# Side chains at the interface of a sterol-binding protein and a minibinder

The target, a sterol-binding protein from Actinomycetes: MTSTHEFFDDLARRGHDPLLGRVTADVRFDLVGSGETEHILVRIDHGDITVSAEDAPAQCVVSGDRALLDAIVDGGTSIMTALLRGELAVDGDPELLVLTQRLFPGRVAGSRSEQAARERRSP

The starting minibinder, 92 residues long: PQYLLDIKAEAIRIAKEMDAKLETPAQKAFLNGMLGIFLRVLSIYHDSLKDEGFTKEEIKAQLRDTVADAEQNMKHIVNVFQEKNRAARANN

The target's site included a loop from His16 to Val23, a hydrophobic stretch around Met80 and Leu84, and a helical surface from Pro94 to Arg102. The binder met it mainly with helices 2 and 3. All structures and binding outcomes here were computational estimates, and none was measured.

Each design changed the binder and was compared with the baseline, the best design up to that point.

## Around target Pro18 and Leu19

The first design changed glutamate 52 to lysine, and predicted binding was much weaker. In helix 2, Glu52 had hydrogen-bonded to target His16 and rested against Pro18, while its backbone bonded to target Arg121. The variant could not be placed reliably. A positive charge was probably a poor partner for this histidine in arginine-rich surroundings.

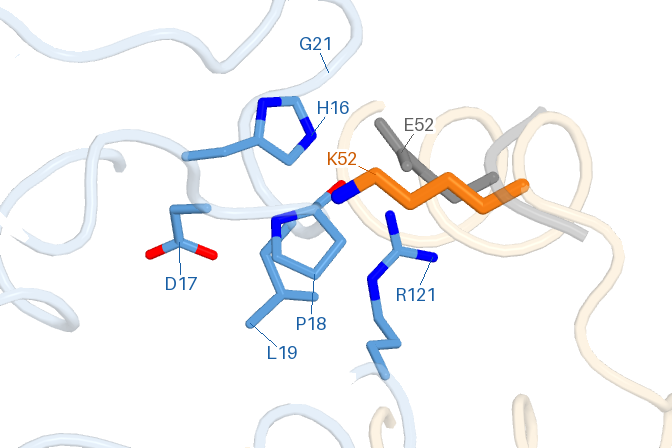
Glutamate 52 to lysine, overlaid on the earlier pose near target His16, Pro18 and Arg121, with the old side chain gray, the new one orange and target residues blue. Throughout, dashed lines are the polar contacts of just the one model drawn; the text counts only contacts that most of the models share.

Changing tyrosine 45 to leucine, serine 48 to tyrosine and asparagine 73 to serine was predicted to weaken binding greatly. In helix 2, Tyr45 had lain against target Leu19, Leu99 and Arg102, and Ser48 had hydrogen-bonded to the target backbone at Leu19, Gly21 and Arg22. Asn73, in helix 3, had only grazed the target. No dependable pose emerged. Crowding by tyrosine at 48 was plausible, but the effects could not be separated.

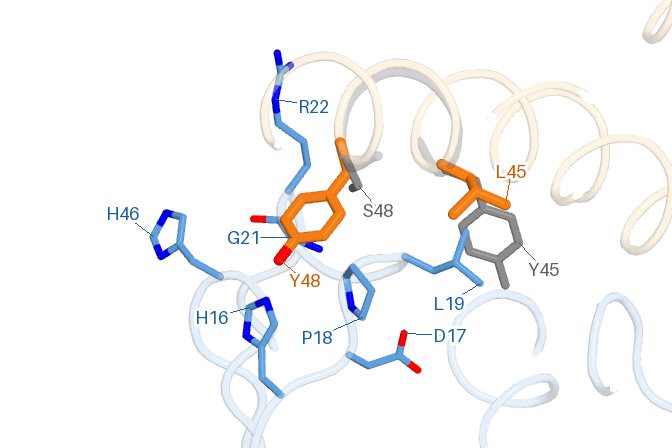
Serine 48 to tyrosine and tyrosine 45 to leucine, overlaid on the earlier pose near target Leu19, Gly21 and Arg22.

With tyrosine 45 to leucine, phenylalanine 54 to arginine and lysine 84 to arginine, computed binding went down sharply. Phe54, in a binder loop, had touched target Pro18, Ala117 and Arg121, and Lys84 in helix 3 had bonded to the backbone of target Leu84. The docking was again uncertain. Leu45 recurred here, hinting that the ring mattered, though leucine was never tested alone.

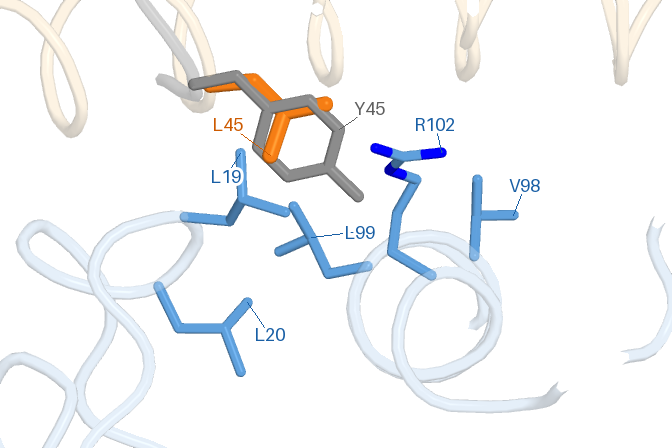
Tyrosine 45 to leucine beside target Leu19, Leu99 and Arg102.

Phenylalanine 54 to leucine, on its own, left predicted binding about the same. Leucine kept no consistent hold on target Pro18, Ala117 or Arg121, so the ring's contacts there seemed dispensable. The starting design remained the baseline.

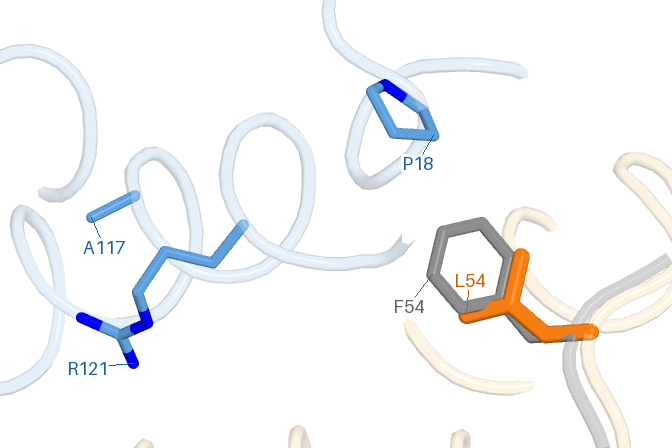
Phenylalanine 54 to leucine near target Pro18, Ala117 and Arg121.

## The target's arginines and the Leu84 patch

Changing glutamine 62 to glutamate was predicted to strengthen binding. In helix 3, Gln62 had rested against target Glu114. Glu62 instead touched target Leu19 and formed a salt bridge with Arg102, which also gained a hydrogen bond from binder Thr66. Pairing opposite charges probably helped in this setting. This design became the baseline.

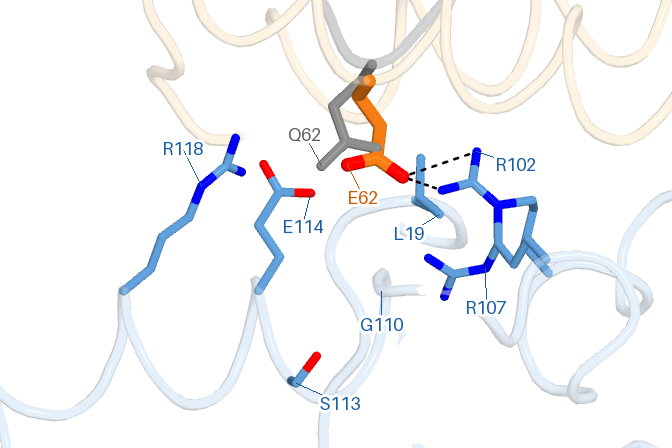
Glutamine 62 to glutamate among target Leu19, Arg102 and Glu114.

Phenylalanine 30 to leucine, arginine 40 to glutamine and leucine 49 to glutamate, all in helix 2, together made little difference to computed binding. Position 30 lost target Leu84, position 40 lost its salt bridge with target Glu95, and position 49 kept target Leu19 but not Pro18. Other packing against target Met80 and Leu84 also loosened, while binder Asn73 gained a hydrogen bond to target Ser78. The lost contacts may have been secondary. The changes were not kept.

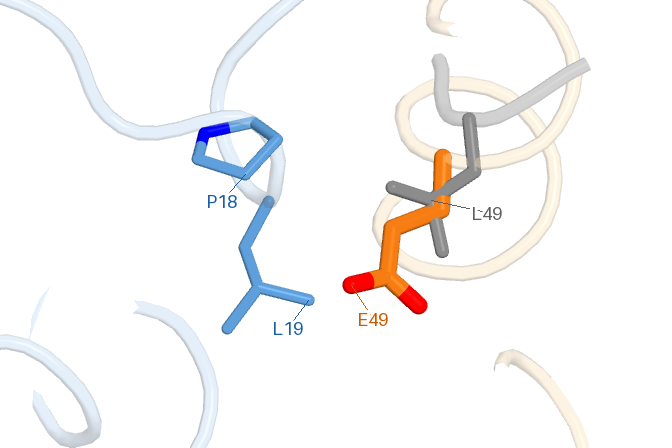
Leucine 49 to glutamate beside target Pro18 and Leu19.

The design with aspartate 47 to asparagine was predicted to bind worse. In helix 2, Asp47 had formed a salt bridge with target Arg22. Asparagine, similar in shape but neutral, still touched the arginine without that bridge, and binder Asp51 gained packing against it. The missing charge was the likely cause.

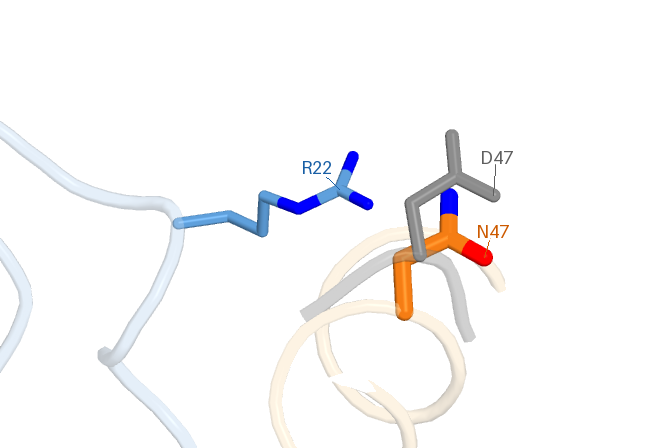
Aspartate 47 to asparagine beside target Arg22.

After histidine 76 to aspartate, in helix 3, predicted binding was essentially unchanged. His76 had merely brushed target Ser78 and Thr81, whereas Asp76 formed a salt bridge with target Arg107. Exposed charge pairs often gain little over contact with water, which may have applied here. The baseline stayed.

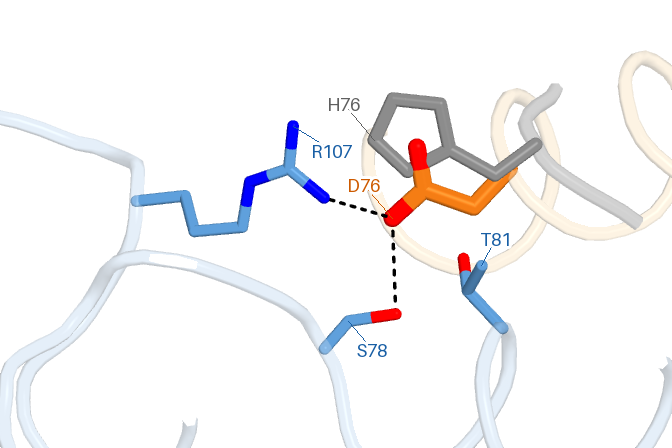
Histidine 76 to aspartate near target Ser78, Thr81 and Arg107.

Combining phenylalanine 30 to histidine, glutamate 62 to glutamine and isoleucine 77 to glutamate also left computed binding level. His30 still touched target Leu84, and Gln62 hydrogen-bonded to target Arg102 in place of the salt bridge. In helix 3, Glu77 traded target Met80 and Leu84 for Thr81 and a salt bridge with Arg85. The pose shifted and other contacts with Met80 and Leu84 disappeared, so gains may have offset losses. The baseline kept Glu62.

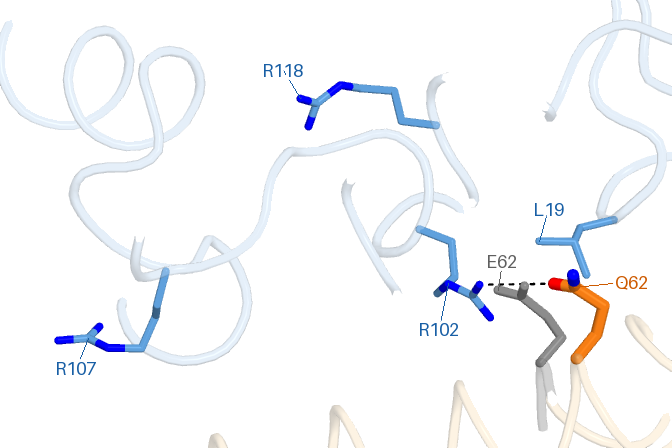
Glutamate 62 to glutamine near target Leu19, Arg102 and Arg107.

## Along binder helices 2 and 3

Methionine 34 to isoleucine, arginine 40 to valine and phenylalanine 54 to leucine were together predicted to weaken binding severely. Met34 had touched target Met80, Arg40 had paired with target Glu95, and Phe54 had touched target Pro18. The complex could not be modelled with confidence. Since Leu54 had been tolerated earlier, suspicion fell on the helix 2 changes, both to β-branched residues, which fit less easily into helices.

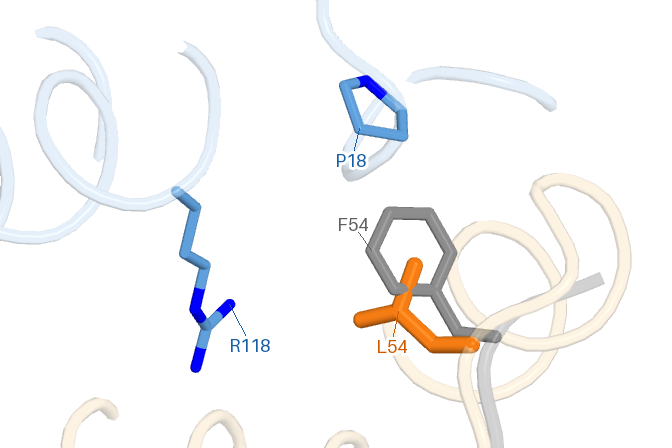
Phenylalanine 54 to leucine, overlaid on the earlier pose near target Pro18 and Arg118.

Alanine 70 to serine, in helix 3, had no clear effect on predicted binding. Neither side chain consistently reached the target. Binder Phe38 gained contact with target Val98, and binder His76 with target Met80, but the change was not carried forward.

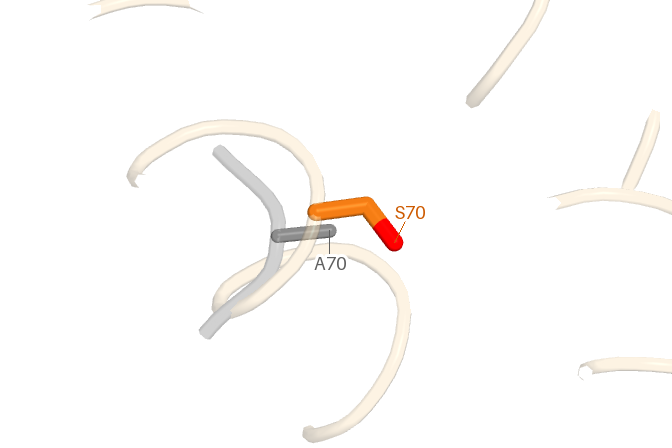
Alanine 70 to serine, with no target residue close enough to be drawn.

With threonine 66 to glutamate, computed binding held steady. Thr66 had hydrogen-bonded to target Arg102, while Glu66 touched target Leu19 and formed salt bridges with Arg102 and Arg107. However, binder Glu62 lost Leu19 and Arg102, and binder Asp69 switched from Arg102 to Arg107. The acidic side chains of helix 3 apparently competed for partners, and the baseline stood.

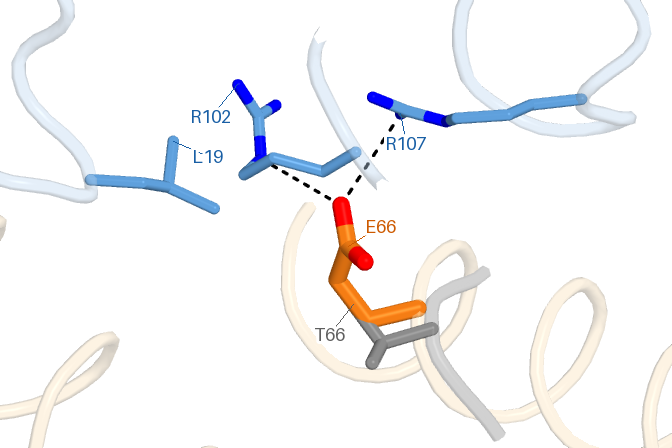
Threonine 66 to glutamate beside target Leu19, Arg102 and Arg107.

Changing serine 48 to valine made predicted binding far weaker. Serine had nestled against target Leu19 and Gly21 and hydrogen-bonded to the loop's backbone. Valine gave no trustworthy pose. It lacks a hydroxyl and adds a branch, so lost bonding, crowding or both could have been responsible.

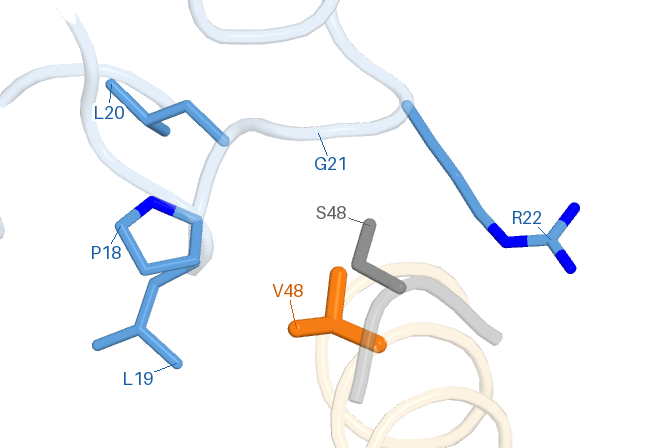
Serine 48 to valine beside the target loop from Pro18 to Arg22.

The design with arginine 40 to tyrosine, isoleucine 44 to methionine and aspartate 51 to asparagine was predicted to bind much worse. In helix 2, Arg40 and Asp51 had formed salt bridges with target Glu95 and Arg22 respectively, and Ile44 had touched target Leu99. The binder's placement became unreliable. Losing a charge beside Arg22 echoed the result at position 47, but no change was isolated.

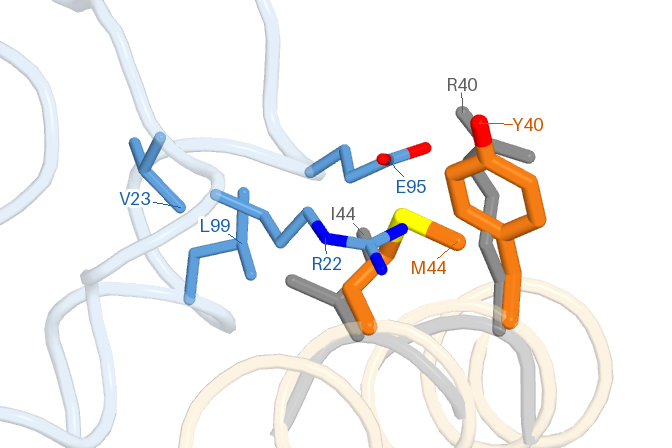
Isoleucine 44 to methionine and arginine 40 to tyrosine, overlaid on the earlier pose near target Arg22, Glu95 and Leu99.

## Target Leu19, Arg22 and Arg102

When isoleucine 12 to lysine, tyrosine 45 to phenylalanine and glutamate 62 to glutamine were combined, computed binding went up. Position 12, in helix 1, had no stable target contact before or after. Phe45 kept the packing against target Leu19, Leu99 and Arg102 without tyrosine's hydrogen bond to the Leu99 backbone. Gln62 kept Leu19, but it and binder Thr66 lost their bonds to Arg102, while binder Phe38 gained target Val98. A plain ring may have suited this largely hydrophobic spot, though the contacts did not establish which change helped. This design became the baseline.

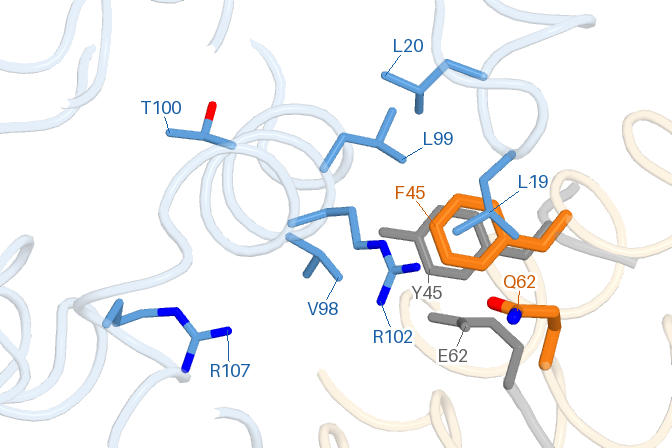
Tyrosine 45 to phenylalanine and glutamate 62 to glutamine near target Leu19, Leu99 and Arg102.

Isoleucine 37 to methionine, serine 48 to leucine and asparagine 73 to aspartate lowered computed binding greatly. Ile37, in helix 2, had lain against target Pro94, Glu95 and Val98, Ser48 had bonded to the target loop, and Asn73 had hydrogen-bonded to target Gln101. No convincing arrangement was found. Given the valine result, Leu48 was a likely contributor.

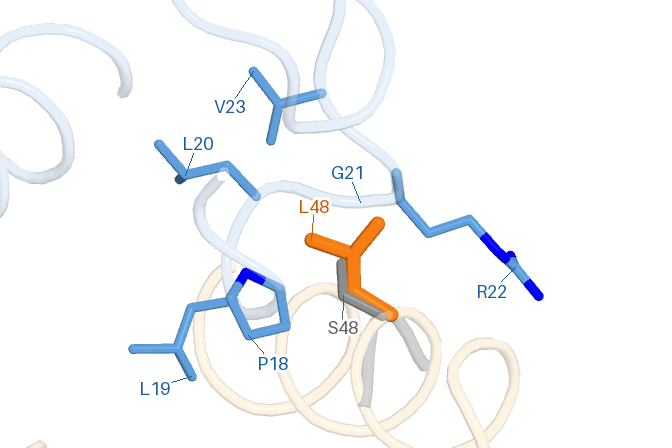
Serine 48 to leucine, overlaid on the earlier pose near target Leu19, Gly21 and Arg22.

Glutamine 62 to glutamate, tried on this baseline, left predicted binding much as it was. Glu62 kept target Leu19 and restored the salt bridge with Arg102, so the benefit of that charge seemed to depend on context. It also suggested that the baseline's gain had come from Phe45, Lys12 or both. Gln62 was retained.

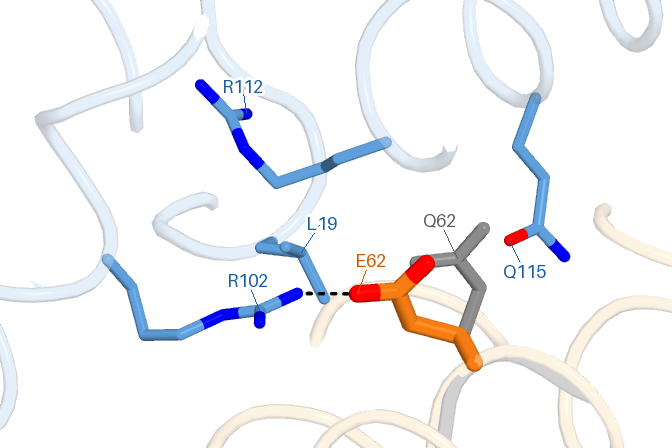
Glutamine 62 to glutamate, with the old binder overlaid on the new pose near target Leu19, Arg102 and Arg112.

For isoleucine 44 to histidine, phenylalanine 45 to glutamine and aspartate 47 to arginine, predicted binding was far weaker. His44 met target Leu99, where Ile44 had by then only skimmed the site. Gln45 kept target Leu19 but lost Leu99 and Arg102. Arg47 put a positive charge beside target Arg22, and binder Ser48 lost its hold on target Gly21. Repulsion and the missing ring probably both contributed.

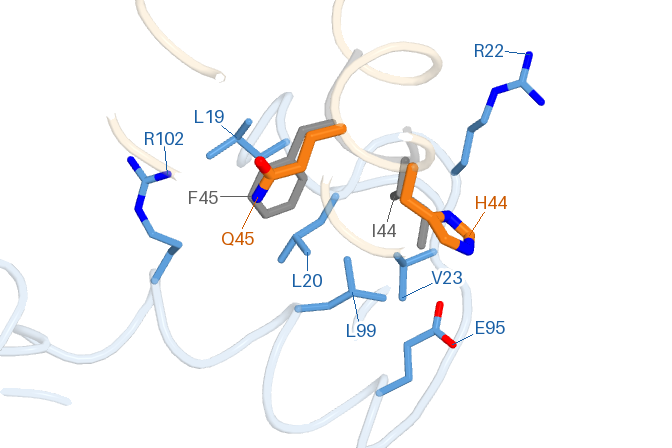
Isoleucine 44 to histidine and phenylalanine 45 to glutamine near target Leu19, Leu99 and Arg102.

Serine 48 to threonine, aspartate 51 to glutamate and phenylalanine 81 to tryptophan were predicted to weaken binding drastically. Ser48 had bonded to the target loop, Asp51 had paired with target Arg22, and Phe81 in helix 3 had touched target Leu84. The pose was left in doubt. Each change preserved the chemistry but added bulk, suggesting a tight fit at one or more of these positions.

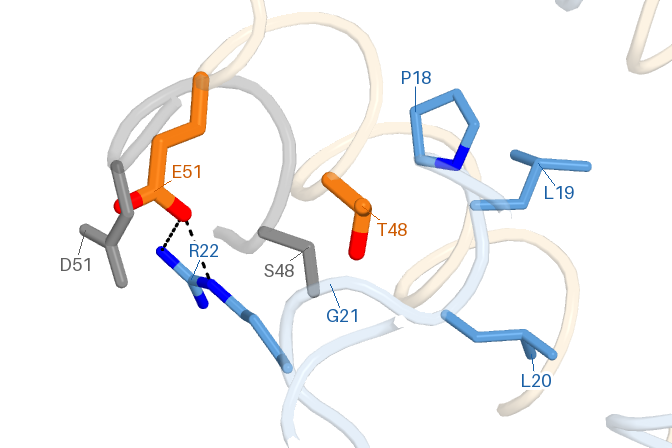
Serine 48 to threonine and aspartate 51 to glutamate near target Leu19, Gly21 and Arg22.

## The whole interface

The best design overall: PQYLLDIKAEAKRIAKEMDAKLETPAQKAFLNGMLGIFLRVLSIFHDSLKDEGFTKEEIKAQLRDTVADAEQNMKHIVNVFQEKNRAARANN

It differed from the start by isoleucine 12 to lysine and tyrosine 45 to phenylalanine, since position 62 had returned to glutamine. It was predicted to bind far better than the start, with a confidently modelled interface.

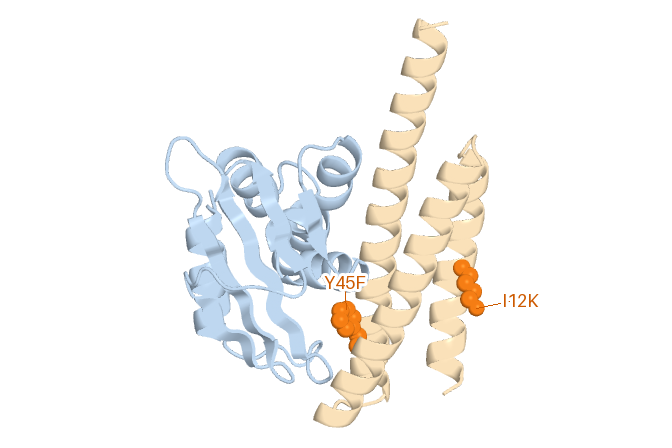
The final complex, with the target pale blue, the binder pale orange and the side chains that differ from the start as orange spheres.

The predictions most clearly favored preserving helix 2's grip on the target loop: a small hydrogen-bonding serine at 48, aspartate at 47 against target Arg22, and glutamate at 52 beside target His16. Evidence from combined changes also supported Asp51 and an aromatic ring at 45, with phenylalanine in the best design. Binder Ile37, Phe38 and Val41 covered the surface around target Val98, although none was tested alone.

The predictions were more permissive at binder positions 54, 66, 70 and 76, and extra salt bridges from helix 3 did not reliably help. They argued against larger side chains at 48, loss of the negative charge at 47, lysine at 52 and, less certainly, loss of the ring at 45.